# AlpA family regulator: nanobody design notes

A tryptophan on a helix gives this site its character: a broad aromatic surface with leucine and valine close by and several arginines around it. A binder here has to cover a greasy patch and answer a good deal of positive charge. The target is an AlpA family phage regulatory protein from *Janthinobacterium* sp. FT68W, and the sequence used may be only one domain of it. Proteins of this family are generally small DNA-binding regulators of transcription.

Structures and rankings alike were computed, with nothing measured, so every statement about binding is a prediction.

Target sequence: MHDTKDHSVLRLPASAKKMGRANSTYWQDVKNGTVPPAIRLGKRSVGWLLAELDAILAARALASRTNTPLDIKLFVSILAGPRLSLKKCNETTEGVENV

Starting nanobody (VHH): EVKLVESGGGLVQPGGSLRLSCAASGSLSDFLRMGWYRQTPGKQRDLVADILHDGRTEYGDSVKGRFTISRDNTKNTVYLQMNSLKPEDTAVYYCYGLYINDDEYWGQGTQVTVSS

Structure prediction before any mutation:
Amino acid sequence: MHDTKDHSVLRLPASAKKMGRANSTYWQDVKNGTVPPAIRLGKRSVGWLLAELDAILAARALASRTNTPLDIKLFVSILAGPRLSLKKCNETTEGVENV
Amino acid sequence: EVKLVESGGGLVQPGGSLRLSCAASGSLSDFLRMGWYRQTPGKQRDLVADILHDGRTEYGDSVKGRFTISRDNTKNTVYLQMNSLKPEDTAVYYCYGLYINDDEYWGQGTQVTVSS
Repeated sequence: MHDTKDHSVLRLPASAKKMGRANSTYWQDVKNGTVPPAIRLGKRSVGWLLAELDAILAARALASRTNTPLDIKLFVSILAGPRLSLKKCNETTEGVENV
Repeated sequence: EVKLVESGGGLVQPGGSLRLSCAASGSLSDFLRMGWYRQTPGKQRDLVADILHDGRTEYGDSVKGRFTISRDNTKNTVYLQMNSLKPEDTAVYYCYGLYINDDEYWGQGTQVTVSS
């Protein structure tokens, strides 16, 4: 028997705390696309994947420490979404990425 | 204080239509998801339809193709359009909302009766 909840999925208050944000600020980040959309969990709950939040934190930390620009909305869209289309100039089939 | 208030229930003949409304006293944009559940006596509340803040929807199997959930953020209201109603749709319909603090809110319910 499997629990539909596991330790790799966080509800909104825990996700916000992990990101160092108040609930409303975290929610605004979700609406703005700087945090991935929620996933459905069971009948009534939604949540966020811990691994994706970790990746976002790592990307922001790297950009900050190196003073380099980060297109966080693009990063989030690649991280969270199925990206079936490759870059227009590179339409090869598998294993090709153009980030 | 967050409150959900349903309206639009009533008596309708089979094959008829009804539109339920659920008005939220707070901002609708602070709900992670909103939806409708229904309950007949002696049974648990069953999902009818829900909608996430980004528009993704889910429907119970018995209502797919007949019911449509929608939202109007400017009116802080979620709607359930119920078409092709059947006697089996007779139930108390409850509005449901999952708020940003992960608390669940329920309306008081509105009776829908489909009588042949």

Residues are numbered sequentially along each chain, not by an antibody scheme.

In the starting model, all three CDRs of the binder touched the target. CDR1 placed Leu32 on the target's Leu12, Trp27 and Val46, with Arg33 beside it near Arg40 and Arg44. In CDR2, Asp50 and Glu58 formed salt bridges with the target's Arg40. In CDR3, Ile100 lay on Ser24 and Trp27, Asp102 paired with Arg11, and Glu104 paired with Arg44. This was the first template. Each design below was compared with the template of its moment.

## 1. D30Y and E104Q

This design combined D30Y in CDR1 with E104Q near the end of CDR3. It was predicted to diminish binding severely, and the template was kept. In the template, Asp30 made only slight contact with the target's Trp27 and Lys31, while Glu104 held a salt bridge with Arg44. The model did not settle on a trustworthy placement for the new binder, so there were no new contacts to interpret. Glutamine has no charge to offer Arg44, which may have contributed, but the two substitutions were never separated.

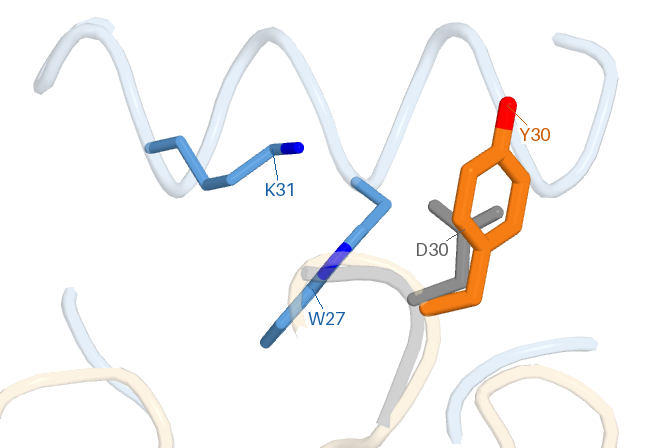
Close-up of D30Y laid onto the earlier design's pose, with the old side chain in gray, the new one in orange and the target's Trp27 and Lys31 in blue. Each close-up shows one of several predicted models, with close polar atoms joined by dashes; the text goes by what most predictions agree on, which may be fewer bonds.

## 2. L98F and D102E

Both substitutions, L98F and D102E, fell in CDR3, and together they left predicted binding about where it was. The template stayed. Leu98 had rested on the target's Ser45, and Phe98 covered Ser45 and Val46. Glu102 reproduced what Asp102 had done, touching Arg11 and Pro13 and keeping the salt bridge with Arg11, as might be expected when the charge is unchanged. Elsewhere the changes were mixed: Asp30 gained a hydrogen bond to Trp27 and Arg33 packed against Arg40, while Arg33 lost its hydrogen bond to the backbone of Arg44 and Ile100 lost its contact with Ser24.

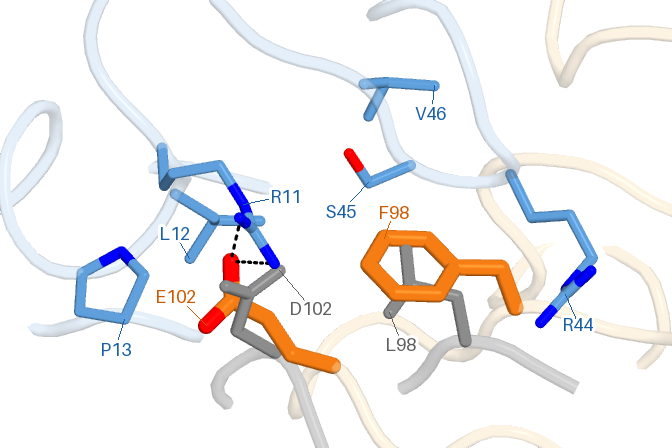
Close-up of L98F and D102E, with the target's Arg11, Leu12, Pro13, Arg44, Ser45 and Val46.

## 3. Y96F

The substitution was Y96F, at the start of the CDR3 contact region. The design scored above the template in predicted binding and became the new template. Tyr96 had packed against the target's Arg44, and Phe96 did the same. Glu104 now also packed on Arg44, in addition to its salt bridge, while Arg33 lost a hydrogen bond to the backbone of Arg44. The tyrosine hydroxyl had made no hydrogen bond in the model, so removing it may have cost little, but the contacts do not show clearly why the change helped.

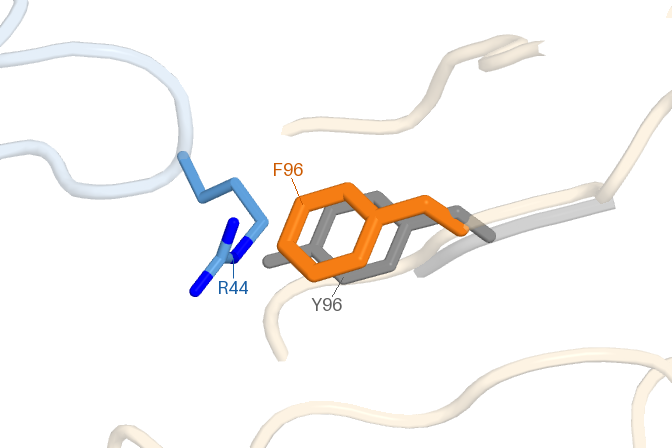
Close-up of Y96F, with the target's Arg44.

## 4. D30N

D30N changed a CDR1 residue at the rim of the interface, this time on its own. No real difference in binding was predicted, and the template was retained. Asp30 had made only a glancing contact with the target's Trp27, and Asn30 made the same one. The two side chains are nearly equal in size, and the lost negative charge had no salt bridge in this template, which probably explains the small effect.

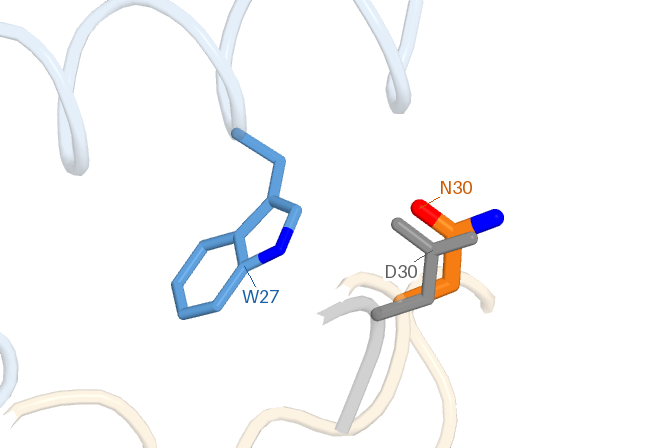
Close-up of D30N, with the target's Trp27.

## 5. I100T and E104R

Here two CDR3 substitutions came together, I100T and E104R. The modelled interface deteriorated badly, and the design was set aside in favor of the template. Ile100 had covered the target's Ser24 and Trp27, while Glu104 had both packed on Arg44 and formed a salt bridge with it. Once again the model gave no placement firm enough to read contacts from. An arginine at 104 would put like charge where an attraction had been, a plausible cause of trouble, but the share due to I100T is unknown.

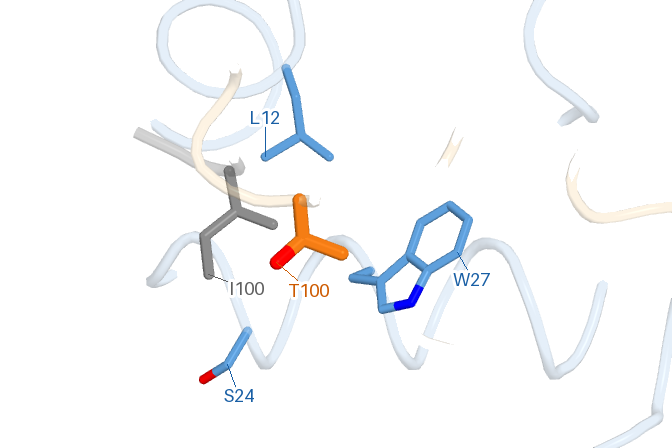
Close-up of I100T, with the target's Leu12, Ser24 and Trp27.

## 6. R56S

R56S replaced a long, charged CDR2 side chain with a short, polar one. The design was expected to bind about as well as the template, which therefore stayed in place. The side chain of Arg56 had hydrogen-bonded to the backbone of the target's Ala38, and that contact disappeared. The binder's backbone at position 56 kept its hydrogen bond to Arg40, and Ser56 added another hydrogen bond to the same residue. One contact gained for one lost fits the level result.

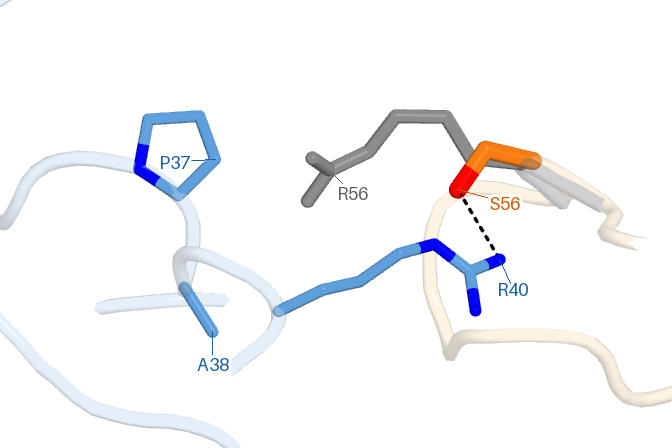
Close-up of R56S, with the target's Pro37, Ala38 and Arg40.

## 7. R33L and R56D

This design paired R33L in CDR1 with R56D in CDR2. It was expected to be a stronger binder than the template and took its place. Arg33 had packed on the target's Arg40, Arg44 and Val46 and hydrogen-bonded to the backbone of Lys43 and Ser45, yet it also sat close to the like charge of Arg40. Leu33 kept only the packing on Arg44. Asp56 preserved the backbone hydrogen bond to Arg40 and added a salt bridge with it.

Ile100 gained contact with Leu12, while Tyr37 lost its hydrogen bond to the backbone of Lys43 and Leu98 lost its contact with Ser45. Relief from the repulsion between Arg33 and Arg40 may have outweighed the lost contacts. Still, the gain belongs to the pair, since neither substitution was tried alone.

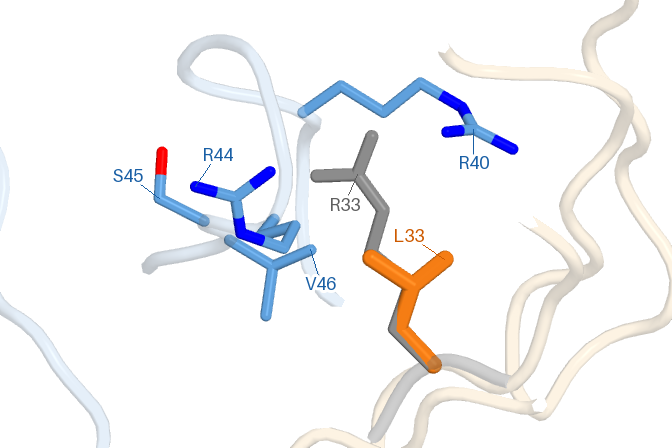
Close-up of R33L, with the old binder laid onto the new pose and the target's Arg40, Arg44, Ser45 and Val46.

## 8. D56E

D56E lengthened the acidic side chain in CDR2 by one carbon. Predicted binding was essentially unchanged, so the template was not replaced. Asp56 had made a salt bridge with the target's Arg40, alongside a hydrogen bond from the binder's own backbone, and Glu56 kept both. With the same charge and the same partner, a similar result is unsurprising.

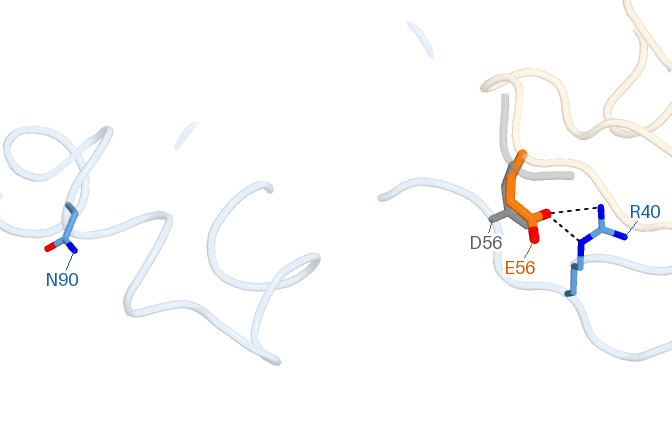
Close-up of D56E, with the target's Arg40 and Asn90.

## 9. L32P

L32P fell in the middle of the CDR1 contact region. The modelled interface improved, and this design became the template. On a simple count of contacts that is unexpected: Leu32 had touched the target's Leu12, Trp27 and Val46, whereas Pro32 touched only Trp27. Its neighbors did more, however, with Leu33 now packing on Val46 as well as Arg44, and Leu98 regaining Ser45. The smaller proline may have left room for those residues to settle, though the contacts do not prove it.

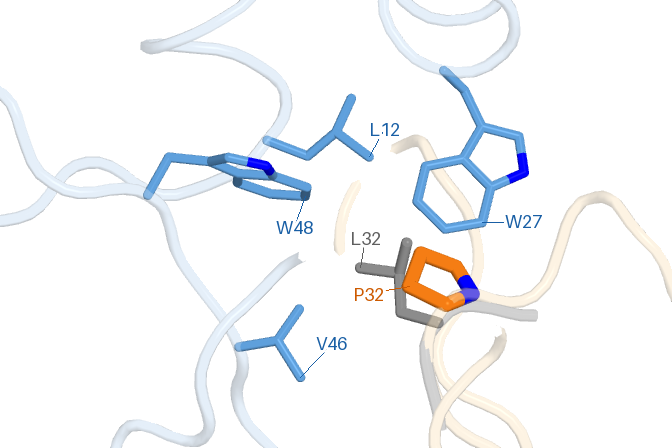
Close-up of L32P, with the target's Leu12, Trp27, Val46 and Trp48.

## 10. D56W

D56W exchanged the small acid in CDR2 for the largest aromatic side chain. The prediction put it level with the template, which was kept. The salt bridge between Asp56 and the target's Arg40 was lost, though the backbone hydrogen bond to Arg40 survived. Trp56 instead packed against Arg83, Leu84 and Ser85, and Asp54 formed a salt bridge with Arg83. The new contacts seem to have roughly paid for the lost charge pairing.

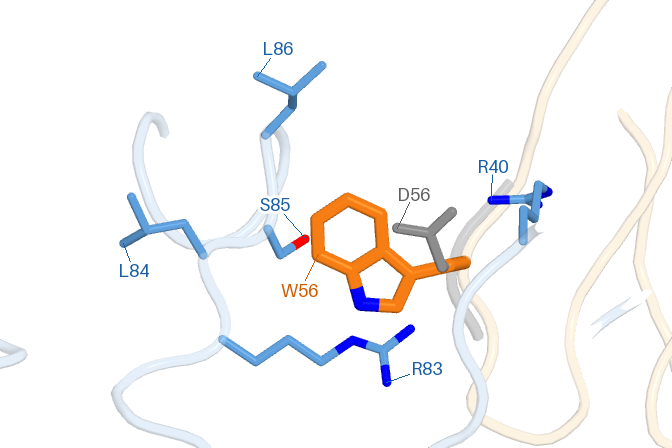
Close-up of D56W, with the target's Arg40, Arg83, Leu84, Ser85 and Leu86.

## 11. L33H

L33H put a polar ring where CDR1 had held a greasy side chain. The design scored below the template in predicted binding and was not carried forward. Leu33 had packed on the target's Arg44 and Val46, and His33 was modelled against the same two residues, so the list of contacts does not account for the loss. Histidine's greater polarity may suit the spot beside Val46 less well.

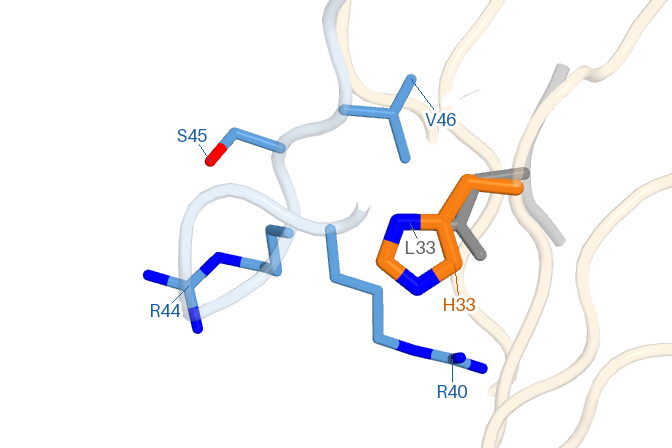
Close-up of L33H, with the target's Arg40, Arg44, Ser45 and Val46.

## 12. F96W

F96W swapped one aromatic residue for a larger one in CDR3. Its predicted binding matched the template's, and the template remained. Phe96 had packed against the target's Arg44, and Trp96 did likewise, with no other notable change. An aromatic face against Arg44 appears to be enough here, without any benefit from extra size.

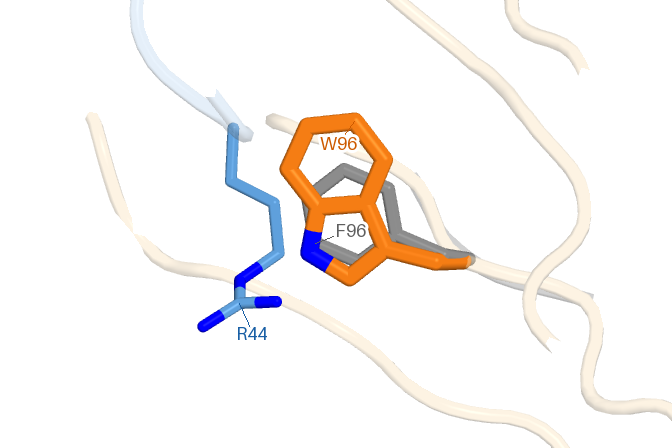
Close-up of F96W, with the target's Arg44.

## 13. G55I

G55I introduced a bulky, greasy side chain into a CDR2 position that had none. Binding was predicted to hold steady, and the template went on unchanged. Neither Gly55 nor Ile55 made a lasting contact with the target. Small gains appeared nearby: the backbone of Ser29 hydrogen-bonded to Lys31, and Leu52 reached Ala38 and Val46. None of this translated into a predicted advantage.

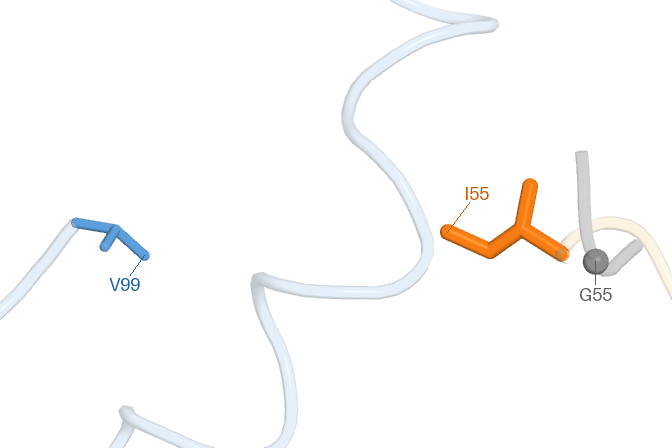
Close-up of G55I, with the target's Val99.

## 14. P32F

P32F replaced the CDR1 proline with a large aromatic residue. The design was expected to be a much weaker binder, and the template was kept. Phe32 itself touched more of the target than Pro32 had, covering Leu12 and Val46 as well as Trp27, and Tyr37 gained a hydrogen bond to Arg44. In exchange, Leu33 lost Val46 and Leu98 lost Ser45. The bulk of phenylalanine may have pushed these neighbors out of place, which would make the extra contacts a poor bargain.

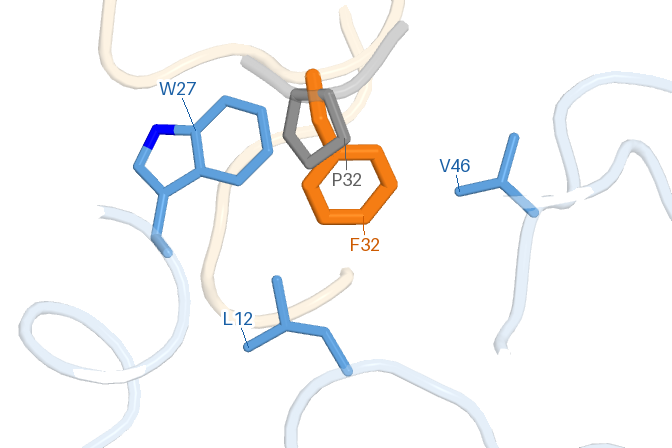
Close-up of P32F, with the target's Leu12, Trp27 and Val46.

## 15. D56K

D56K reversed the charge at this CDR2 position. Even so, predicted binding stayed about the same, and the template was not displaced. Lys56 lost the salt bridge that Asp56 had made with the target's Arg40 but kept the backbone hydrogen bond. Arg40 still had Asp50 and Glu58 as acidic partners in the template, which may be why a third was dispensable.

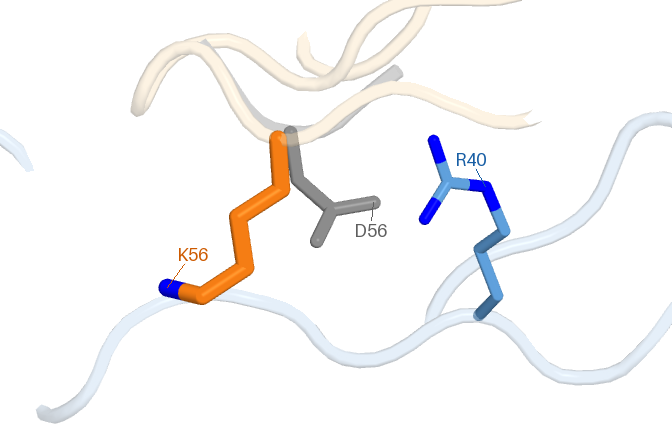
Close-up of D56K, with the target's Arg40.

## 16. I100P

I100P changed the CDR3 residue set against the helical patch. It was predicted to diminish binding, and the template remained in use. Ile100 had touched the target's Leu12, Asn23, Ser24 and Trp27, while Pro100 reached only Leu12 and Trp27. The smaller side chain probably covered too little of the patch.

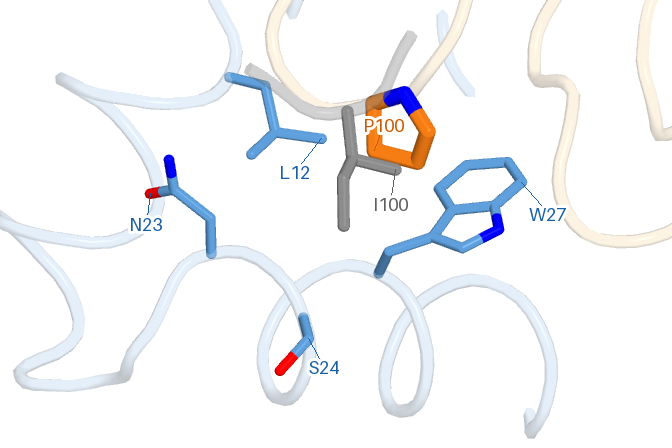
Close-up of I100P, with the target's Leu12, Asn23, Ser24 and Trp27.

## 17. S29D and N101F

S29D in CDR1 and N101F in CDR3 were introduced together. The modelled interface deteriorated, and the template was left as it stood. Ser29 had made a backbone hydrogen bond to the target's Trp27 and another hydrogen bond to Lys31, and Asp29 kept only the first. Asn101 had brushed Pro13 and Asn23, while Phe101 packed on Asn23. Asp54 gained a salt bridge with Arg83, but Ile100 lost Asn23 and Asp102 lost Pro13. Phenylalanine's size may have crowded its CDR3 neighbors, though the pair does not reveal which substitution did the harm.

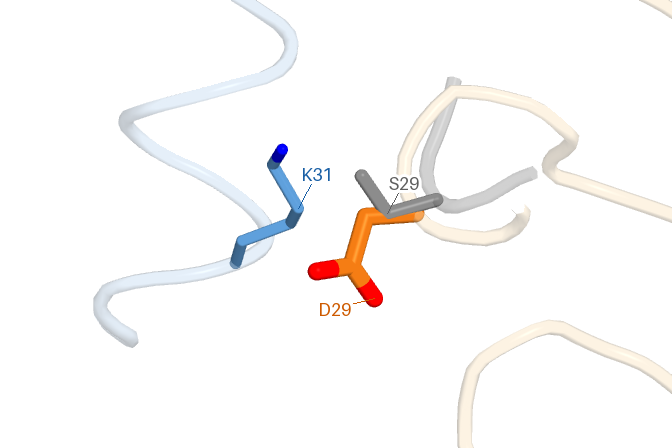
Close-up of S29D, with the target's Lys31.

## The final design

The best design overall was the one that gained L32P, which also carried Y96F, R33L and R56D. It was predicted to bind far better than the starting nanobody, with moderate confidence in the modelled interface.

Final sequence: EVKLVESGGGLVQPGGSLRLSCAASGSLSDFPLMGWYRQTPGKQRDLVADILHDGDTEYGDSVKGRFTISRDNTKNTVYLQMNSLKPEDTAVYYCFGLYINDDEYWGQGTQVTVSS

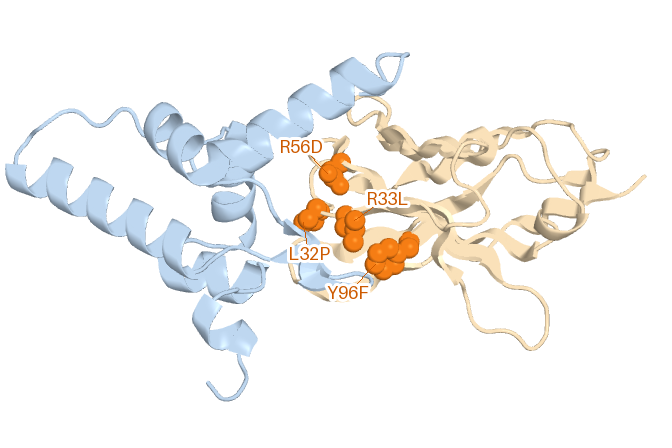
The whole final complex, with the target in pale blue, the binder in pale orange and the side chains that differ from the start as orange spheres.

## What this target wants from a binder

The predictions favor a compact, greasy center with acids around it. At position 32, facing the target's Trp27, small proline was preferred to leucine, and bulky phenylalanine was much worse despite touching more. At 33, leucine did better than histidine. It also replaced arginine in a design that improved, though R56D came with it. Isoleucine at 100 suited the patch around Leu12 and Trp27: proline was worse, and threonine appeared only in a failed pair.

Position 96 calls for an aromatic side chain against Arg44, with phenylalanine ahead of tyrosine and tryptophan no better than phenylalanine.

The target's arginines favor acidic partners. Asp50 and Glu58 meet Arg40 in the final model, although neither was varied. Asp102 meets Arg11, and glutamate appeared to serve there too, in a pair that changed little. Glu104 meets Arg44 and is best left alone: both designs that replaced it were far worse, although each carried a second substitution.

Other positions are forgiving. Residue 56 accepted very different side chains with little predicted effect, Ile55 brought no benefit, and Asn30 did as well as Asp30. The main things to avoid are bulk at 32, a polar side chain at 33, a smaller side chain at 100 and, more tentatively, the loss of the acid at 104. Contact counts alone are a poor guide here, because the best substitution at 32 touched less of the target and let its neighbors touch more.